Student: The target is the bacterial tRNA threonylcarbamoyladenosine biosynthesis protein TsaE: MGPPAVGRPPVWAGVSGPALSDAEGAARFVTRGPGETRRLGARLGRLLRPGDAVLLSGDLGAGKTVFVQGIARGMGFEGSVSSKSFVLLGEYQGRQSKLYHADLYRLEAPEQAEELAVEEYCADGGLGAEGPERAPHVFPPDHLRVHFEMTGERTRALALEANGPRSGEILARLRR

The starting design is a 70-residue minibinder: MKKPMIIFDFNLPGPLTKEQKRRMKAYRKLAKEVGGEVVGNQVIFPADDKKILRAIRKLLRKLVEEEKKQ

Where do they meet?

Tutor: The binder's first strand pairs with the target around L89 to Q93, while its second helix lies against E115, L116, E120 and Y121. Every number above 70 here is a target residue, and the rest are the binder's. All these structures and binding effects, however plausible, are computed rather than measured.

Student: Should I expect Q20->K to leave binding intact, or change it?

Tutor: Change it for the worse, by prediction. Both side chains on the first helix hydrogen-bond to the backbone of target G94, so lysine adds charge without a new partner. Some packing fades elsewhere, but the cause is unclear.

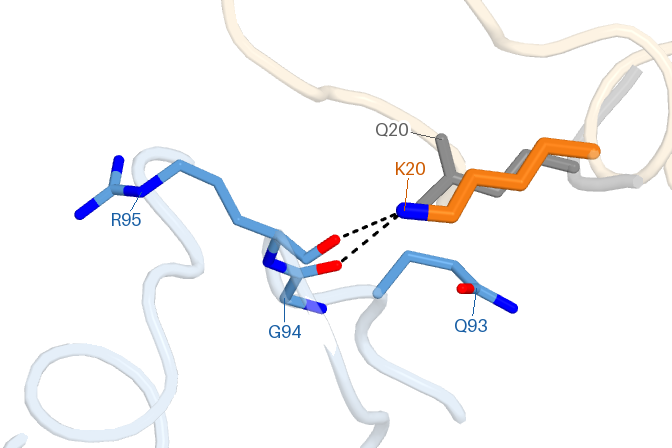
Q20->K near target Q93, G94 and R95, with the old side chain gray, the new one orange and target residues blue. The close-ups each come from a single predicted structure, whose polar contacts are dashed; the text follows the consensus of the predictions, so the two can differ.

Student: Is predicted binding lower or higher after A47->G + I56->L + L60->I?

Tutor: Lower. The loop at 47 loses its backbone hydrogen bond to target Q112, perhaps because glycine loosens it. The two helix swaps keep similar contacts with Y121. The loop is a suspect, but no mutation is isolated.

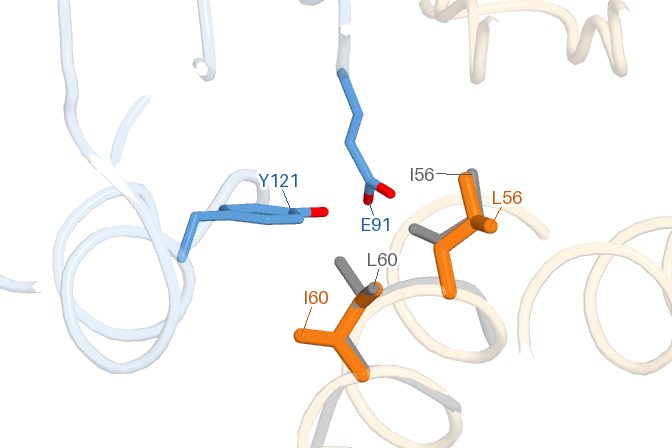
I56->L and L60->I beside target E91 and Y121.

Student: Does L12->Q undermine what the running best already does well?

Tutor: Yes, in the model it does. The loop leucine rests against target Q93 and G94, whereas glutamine only grazes Q93, and D9 loses its backbone bond to Q93. A nonpolar side chain probably helps secure this end of the paired strand.

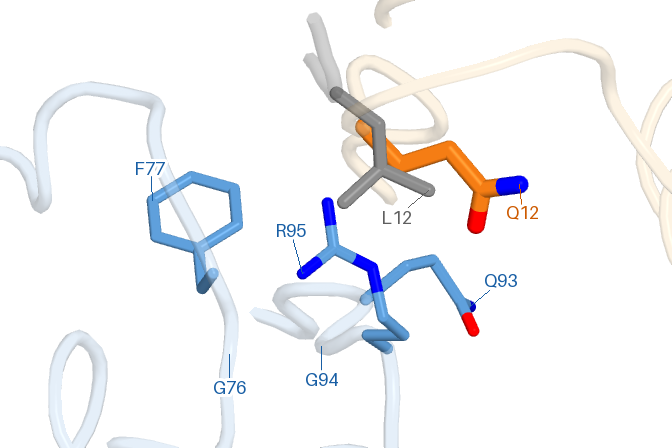
L12->Q near target F77, Q93, G94 and R95.

Student: Does F8->Y compromise binding relative to the running best?

Tutor: Yes, the predicted loss is large. Either ring on the first strand lies against target E91, so the contacts explain little. The added hydroxyl may be hard to accommodate in a snug space.

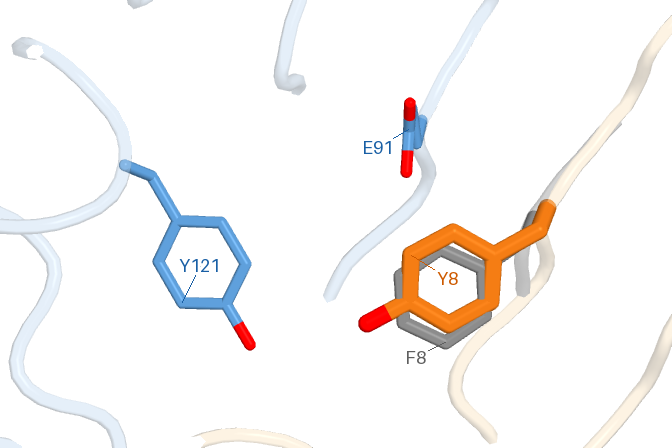
F8->Y beside target E91 and Y121.

Student: What is your best estimate for D48->E + K50->L + L60->K: stronger, weaker or preserved binding?

Tutor: Stronger, by this estimate, and this becomes the running best. On the second helix, K60 retains leucine's contact with target Y121 and adds a hydrogen bond to Y100 and a salt bridge to D124. L50 settles against E111 and Q112, where lysine only brushed E115. Loop residue E48 sits near the like-charged E108. The helix changes look helpful, though the credit belongs to the set.

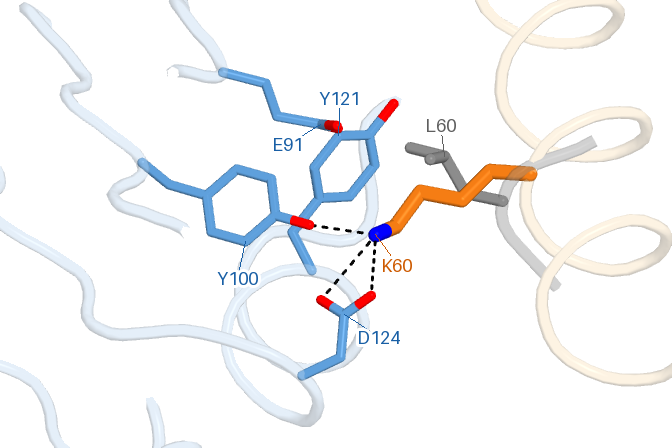
L60->K among target E91, Y100, Y121 and D124.

Student: Should I expect P4->E to change binding?

Tutor: It should stay about the same, by prediction, so the running best stands. Like proline, glutamate in this loop touches target E108, and it also reaches R106. Attraction to the arginine may offset repulsion from E108.

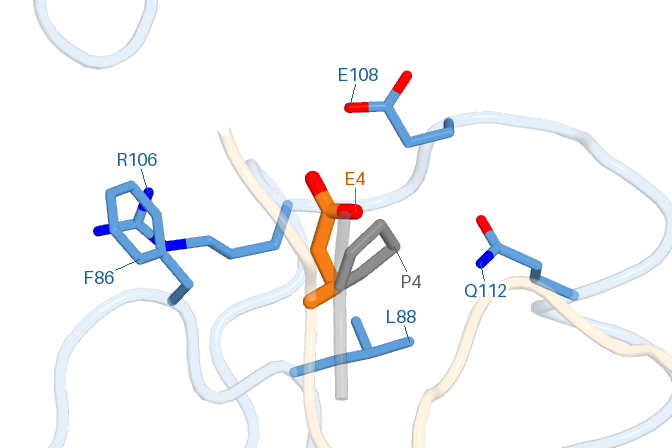
P4->E near target F86, R106 and E108.

Student: Is computed binding lower or higher after K60->R?

Tutor: Neither; essentially the same. Arginine reproduces lysine's contacts with target Y100, Y121 and D124, suggesting that either long, positive side chain serves. Lysine stays.

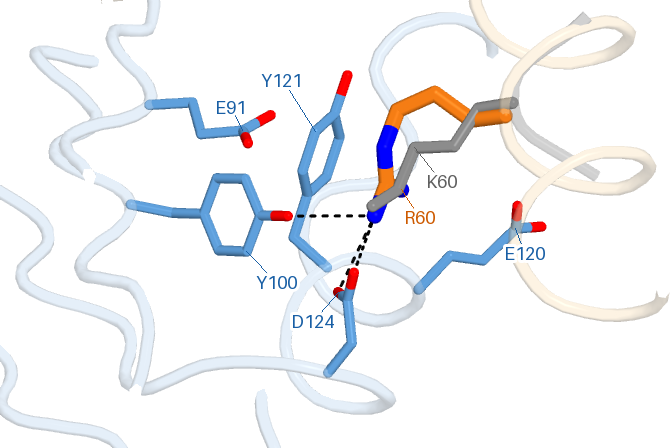
K60->R among target Y100, Y121 and D124.

Student: Does P4->L + A47->L + R57->G undermine the running best?

Tutor: Yes, predicted binding falls. Glycine gives up R57's salt bridge to target E120 and contact with A117, and may destabilize the second helix. L47 loses the backbone bond to Q112, while L4 trades E108 for R106. L50 also loses its packing, so several causes are possible.

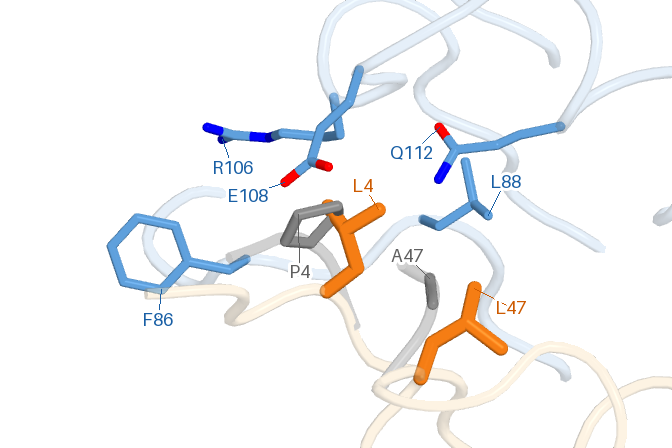
P4->L and A47->L near target L88, R106, E108 and Q112.

Student: Does E48->A compromise binding?

Tutor: No, it matches the running best in the prediction. Alanine removes the like-charge pairing with target E108 and scarcely reaches it or Q112. E48 stays, but it probably contributed little to the earlier gain.

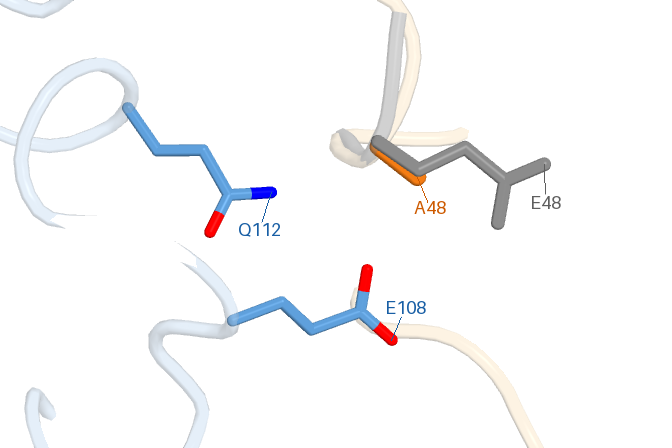
E48->A near target E108 and Q112.

Student: Would you estimate that I44->Y strengthens, weakens or preserves binding?

Tutor: Strengthens, by this estimate, so it is carried forward. Isoleucine on the third strand has no lasting target contact, while tyrosine reaches F86, plausibly extending the interface with aromatic packing. I6 and I7 also gain contacts, and R23 exchanges its salt bridges to E91 and D124 for a hydrogen bond to Q93.

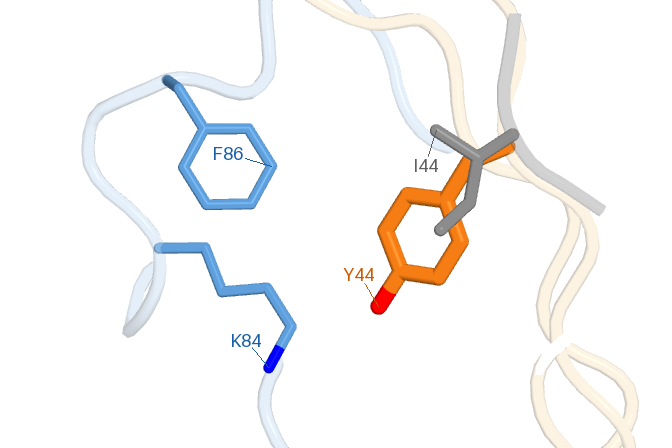
I44->Y beside target K84 and F86.

Student: Should I expect F45->V to leave binding intact, or change it?

Tutor: Change it for the better, the model says, giving a new running best. Neither side chain on the third strand holds a target contact, so the effect is presumably indirect. Valine suits strands and may let the second helix settle differently: R57 and K60 gain hydrogen bonds to the backbones of target E115 and Y121, respectively.

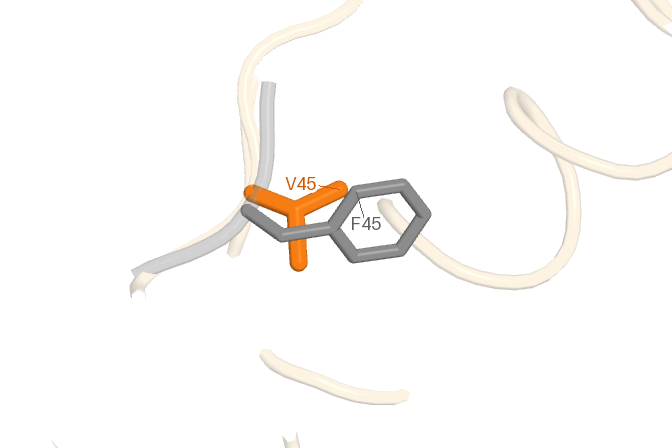
F45->V, with no target residue close enough to be drawn.

Student: Is predicted binding lower or higher after M5->Q + L12->Q + K60->L?

Tutor: Much lower. Q5 preserves the first strand's backbone bonds but loses methionine's contact with target F86, and Y44 loses F86 too. Q12 slips from G94. L60 still touches Y121 but cannot bond to Y100 or D124. Only L12->Q has been tested alone, unfavorably, so the blame cannot be divided.

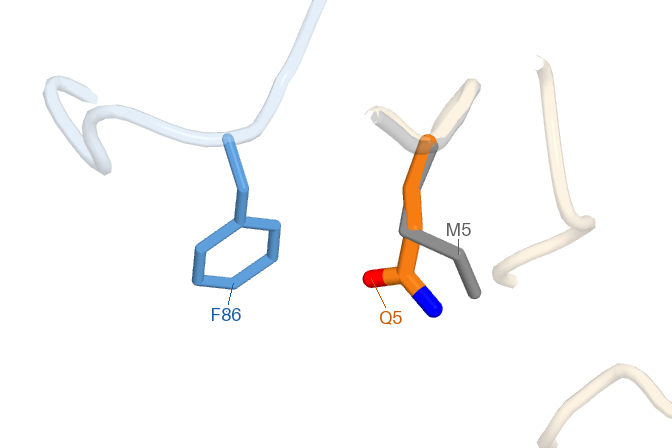
M5->Q beside target F86.

Student: Does P13->A undermine what the running best does well?

Tutor: No, it keeps pace in the prediction. Both residues only skim target E78, so this loop position seems to matter little. Proline remains.

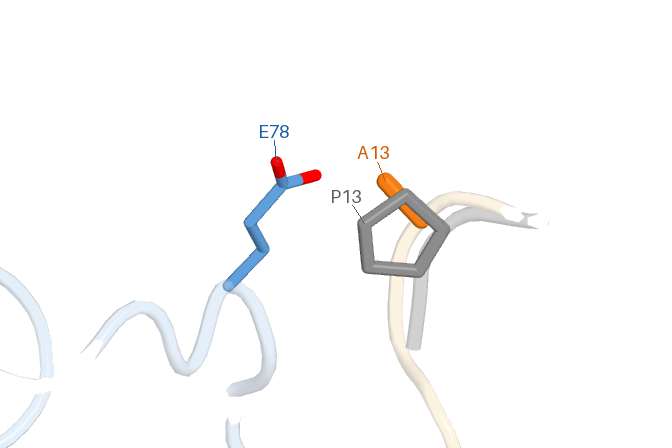
P13->A near target E78.

Student: Does M5->E + L50->K + K60->F compromise binding?

Tutor: Yes, it is predicted to. E5 keeps its backbone bonds but loses side-chain contact with target F86, and K50 leaves E111 and Q112 for E115. F60 lies against Y100, E120, Y121 and D124 without lysine's polar bonds. Broad contact may not replace those, though all three mutations could contribute.

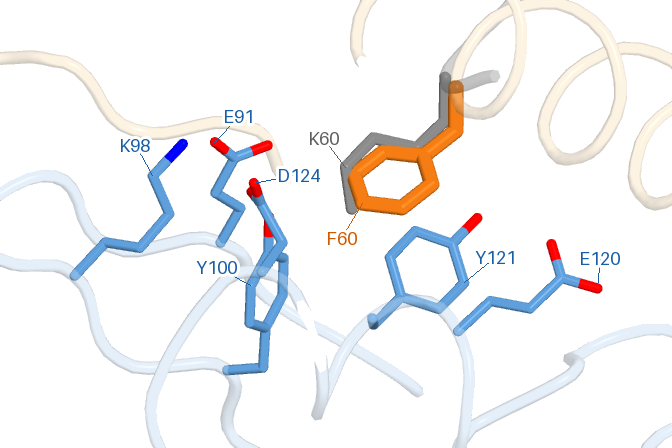
K60->F among target Y100, E120, Y121 and D124.

Student: What is your best estimate of how R23->L affects binding?

Tutor: It weakens it, by this estimate. Arginine on the first helix hydrogen-bonds to target Q93 and lies along K98, despite their like charges. Leucine hardly reaches either, or E91. This polar patch seems to favor a long hydrogen-bond donor.

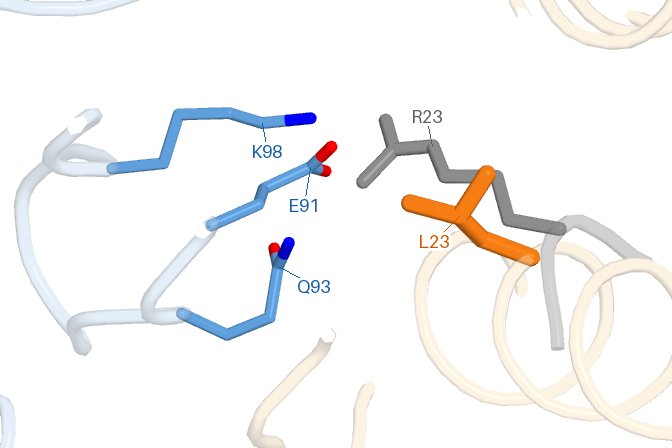
R23->L near target E91, Q93 and K98.

Student: Should I expect Y44->F to change binding?

Tutor: The prediction leaves it intact. In the running best, tyrosine also hydrogen-bonds to target K84. Phenylalanine loses that bond but keeps the F86 contact, so the ring appears to matter more than the hydroxyl. Tyrosine is retained.

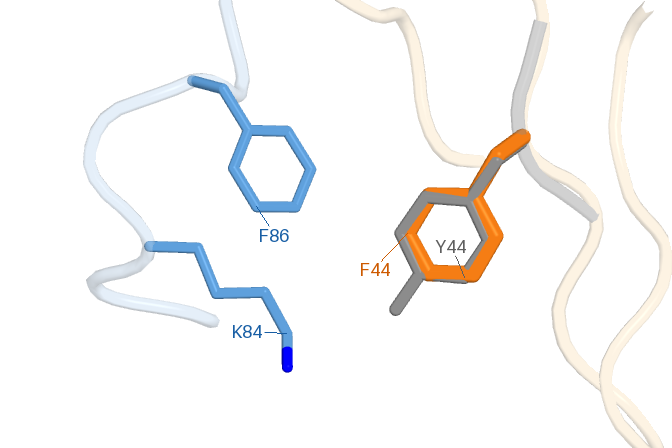
Y44->F beside target K84 and F86.

Student: Is computed binding lower or higher after P4->I + D9->N + F10->V?

Tutor: Essentially the same, and none is kept. N9 still bonds to target E91 and Q93, and V10 touches Q93 as phenylalanine does. I4 leaves E108 and takes up backbone bonds to F86 and L88, while M5 lets go of F86. The pairing seems to adapt, though gains and losses could be cancelling.

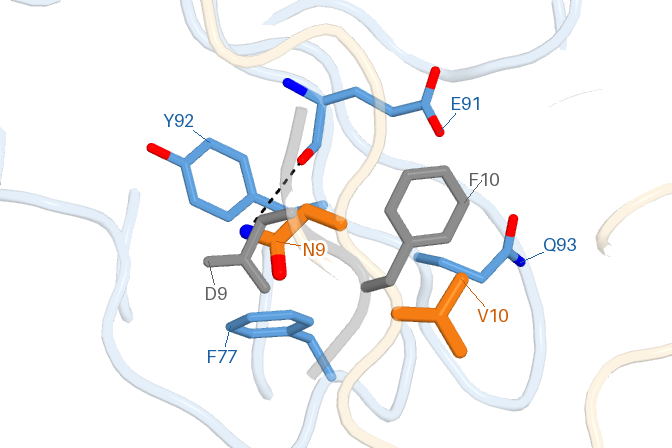
D9->N and F10->V beside target F77, E91, Y92 and Q93.

Student: Does F8->W + P13->M + R61->Y undermine the running best?

Tutor: Yes, in the prediction. W8 adds hydrogen bonds to target E91 and Y121, and M13 gains contact with E78, but Y61 forfeits the second helix's R61 salt bridge to E120. Q20 and R23 also lose their hydrogen bonds. The missing charge or the bulkier ring at 8 could be responsible.

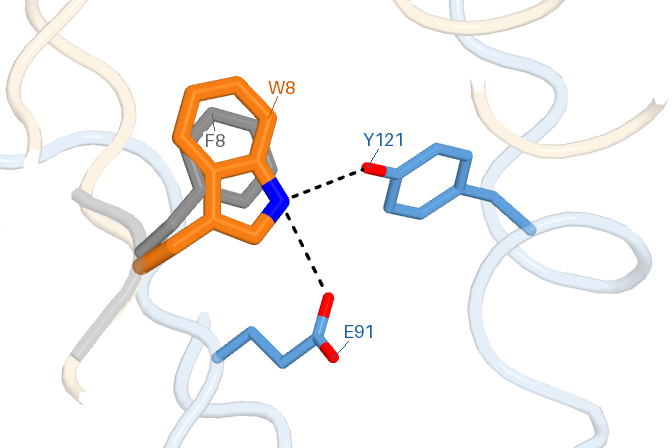
F8->W beside target E91 and Y121.

Student: Which design comes out best overall?

Tutor: The one carrying I44->Y + F45->V + D48->E + K50->L + L60->K, predicted to bind far better than the start: MKKPMIIFDFNLPGPLTKEQKRRMKAYRKLAKEVGGEVVGNQVYVPAEDLKILRAIRKLKRKLVEEEKKQ

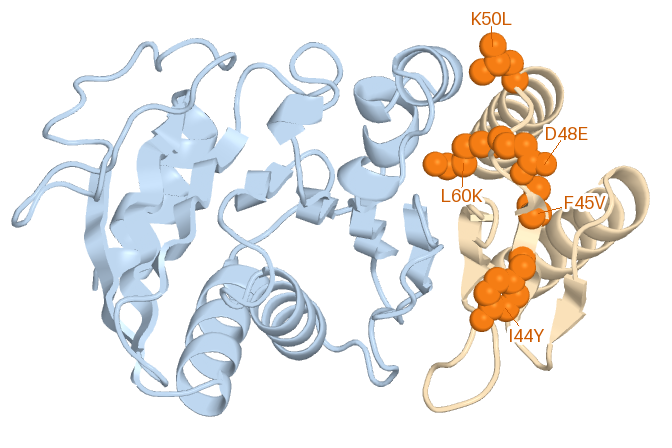
The final complex, with the target pale blue, the binder pale orange and side chains that differ from the start as orange spheres.

Student: So what does this target want from a binder?

Tutor: The predictions favor a strand at binder positions 5 to 9, paired backbone to backbone with target F86 to Q93, with phenylalanine at 8 and leucine at 12 just beyond it. They favor an aromatic ring at 44 against F86, valine over phenylalanine at 45, glutamine at 20 and arginine at 23.

Along the second helix, they favor positive side chains facing the target's acidic residues: arginines at 54, 57 and 61 for E115 and E120, and lysine or arginine at 60 for D124 and Y100. M5, A47 and L50 also look worth keeping, although the evidence for these and for most of the helix charges comes from contacts and combined mutations.

Positions 4, 13 and 48 appear tolerant. The predictions argue against tyrosine at 8, glutamine at 12, lysine at 20 and leucine at 23, and, less certainly, against stripping positive charge from 57, 60 or 61.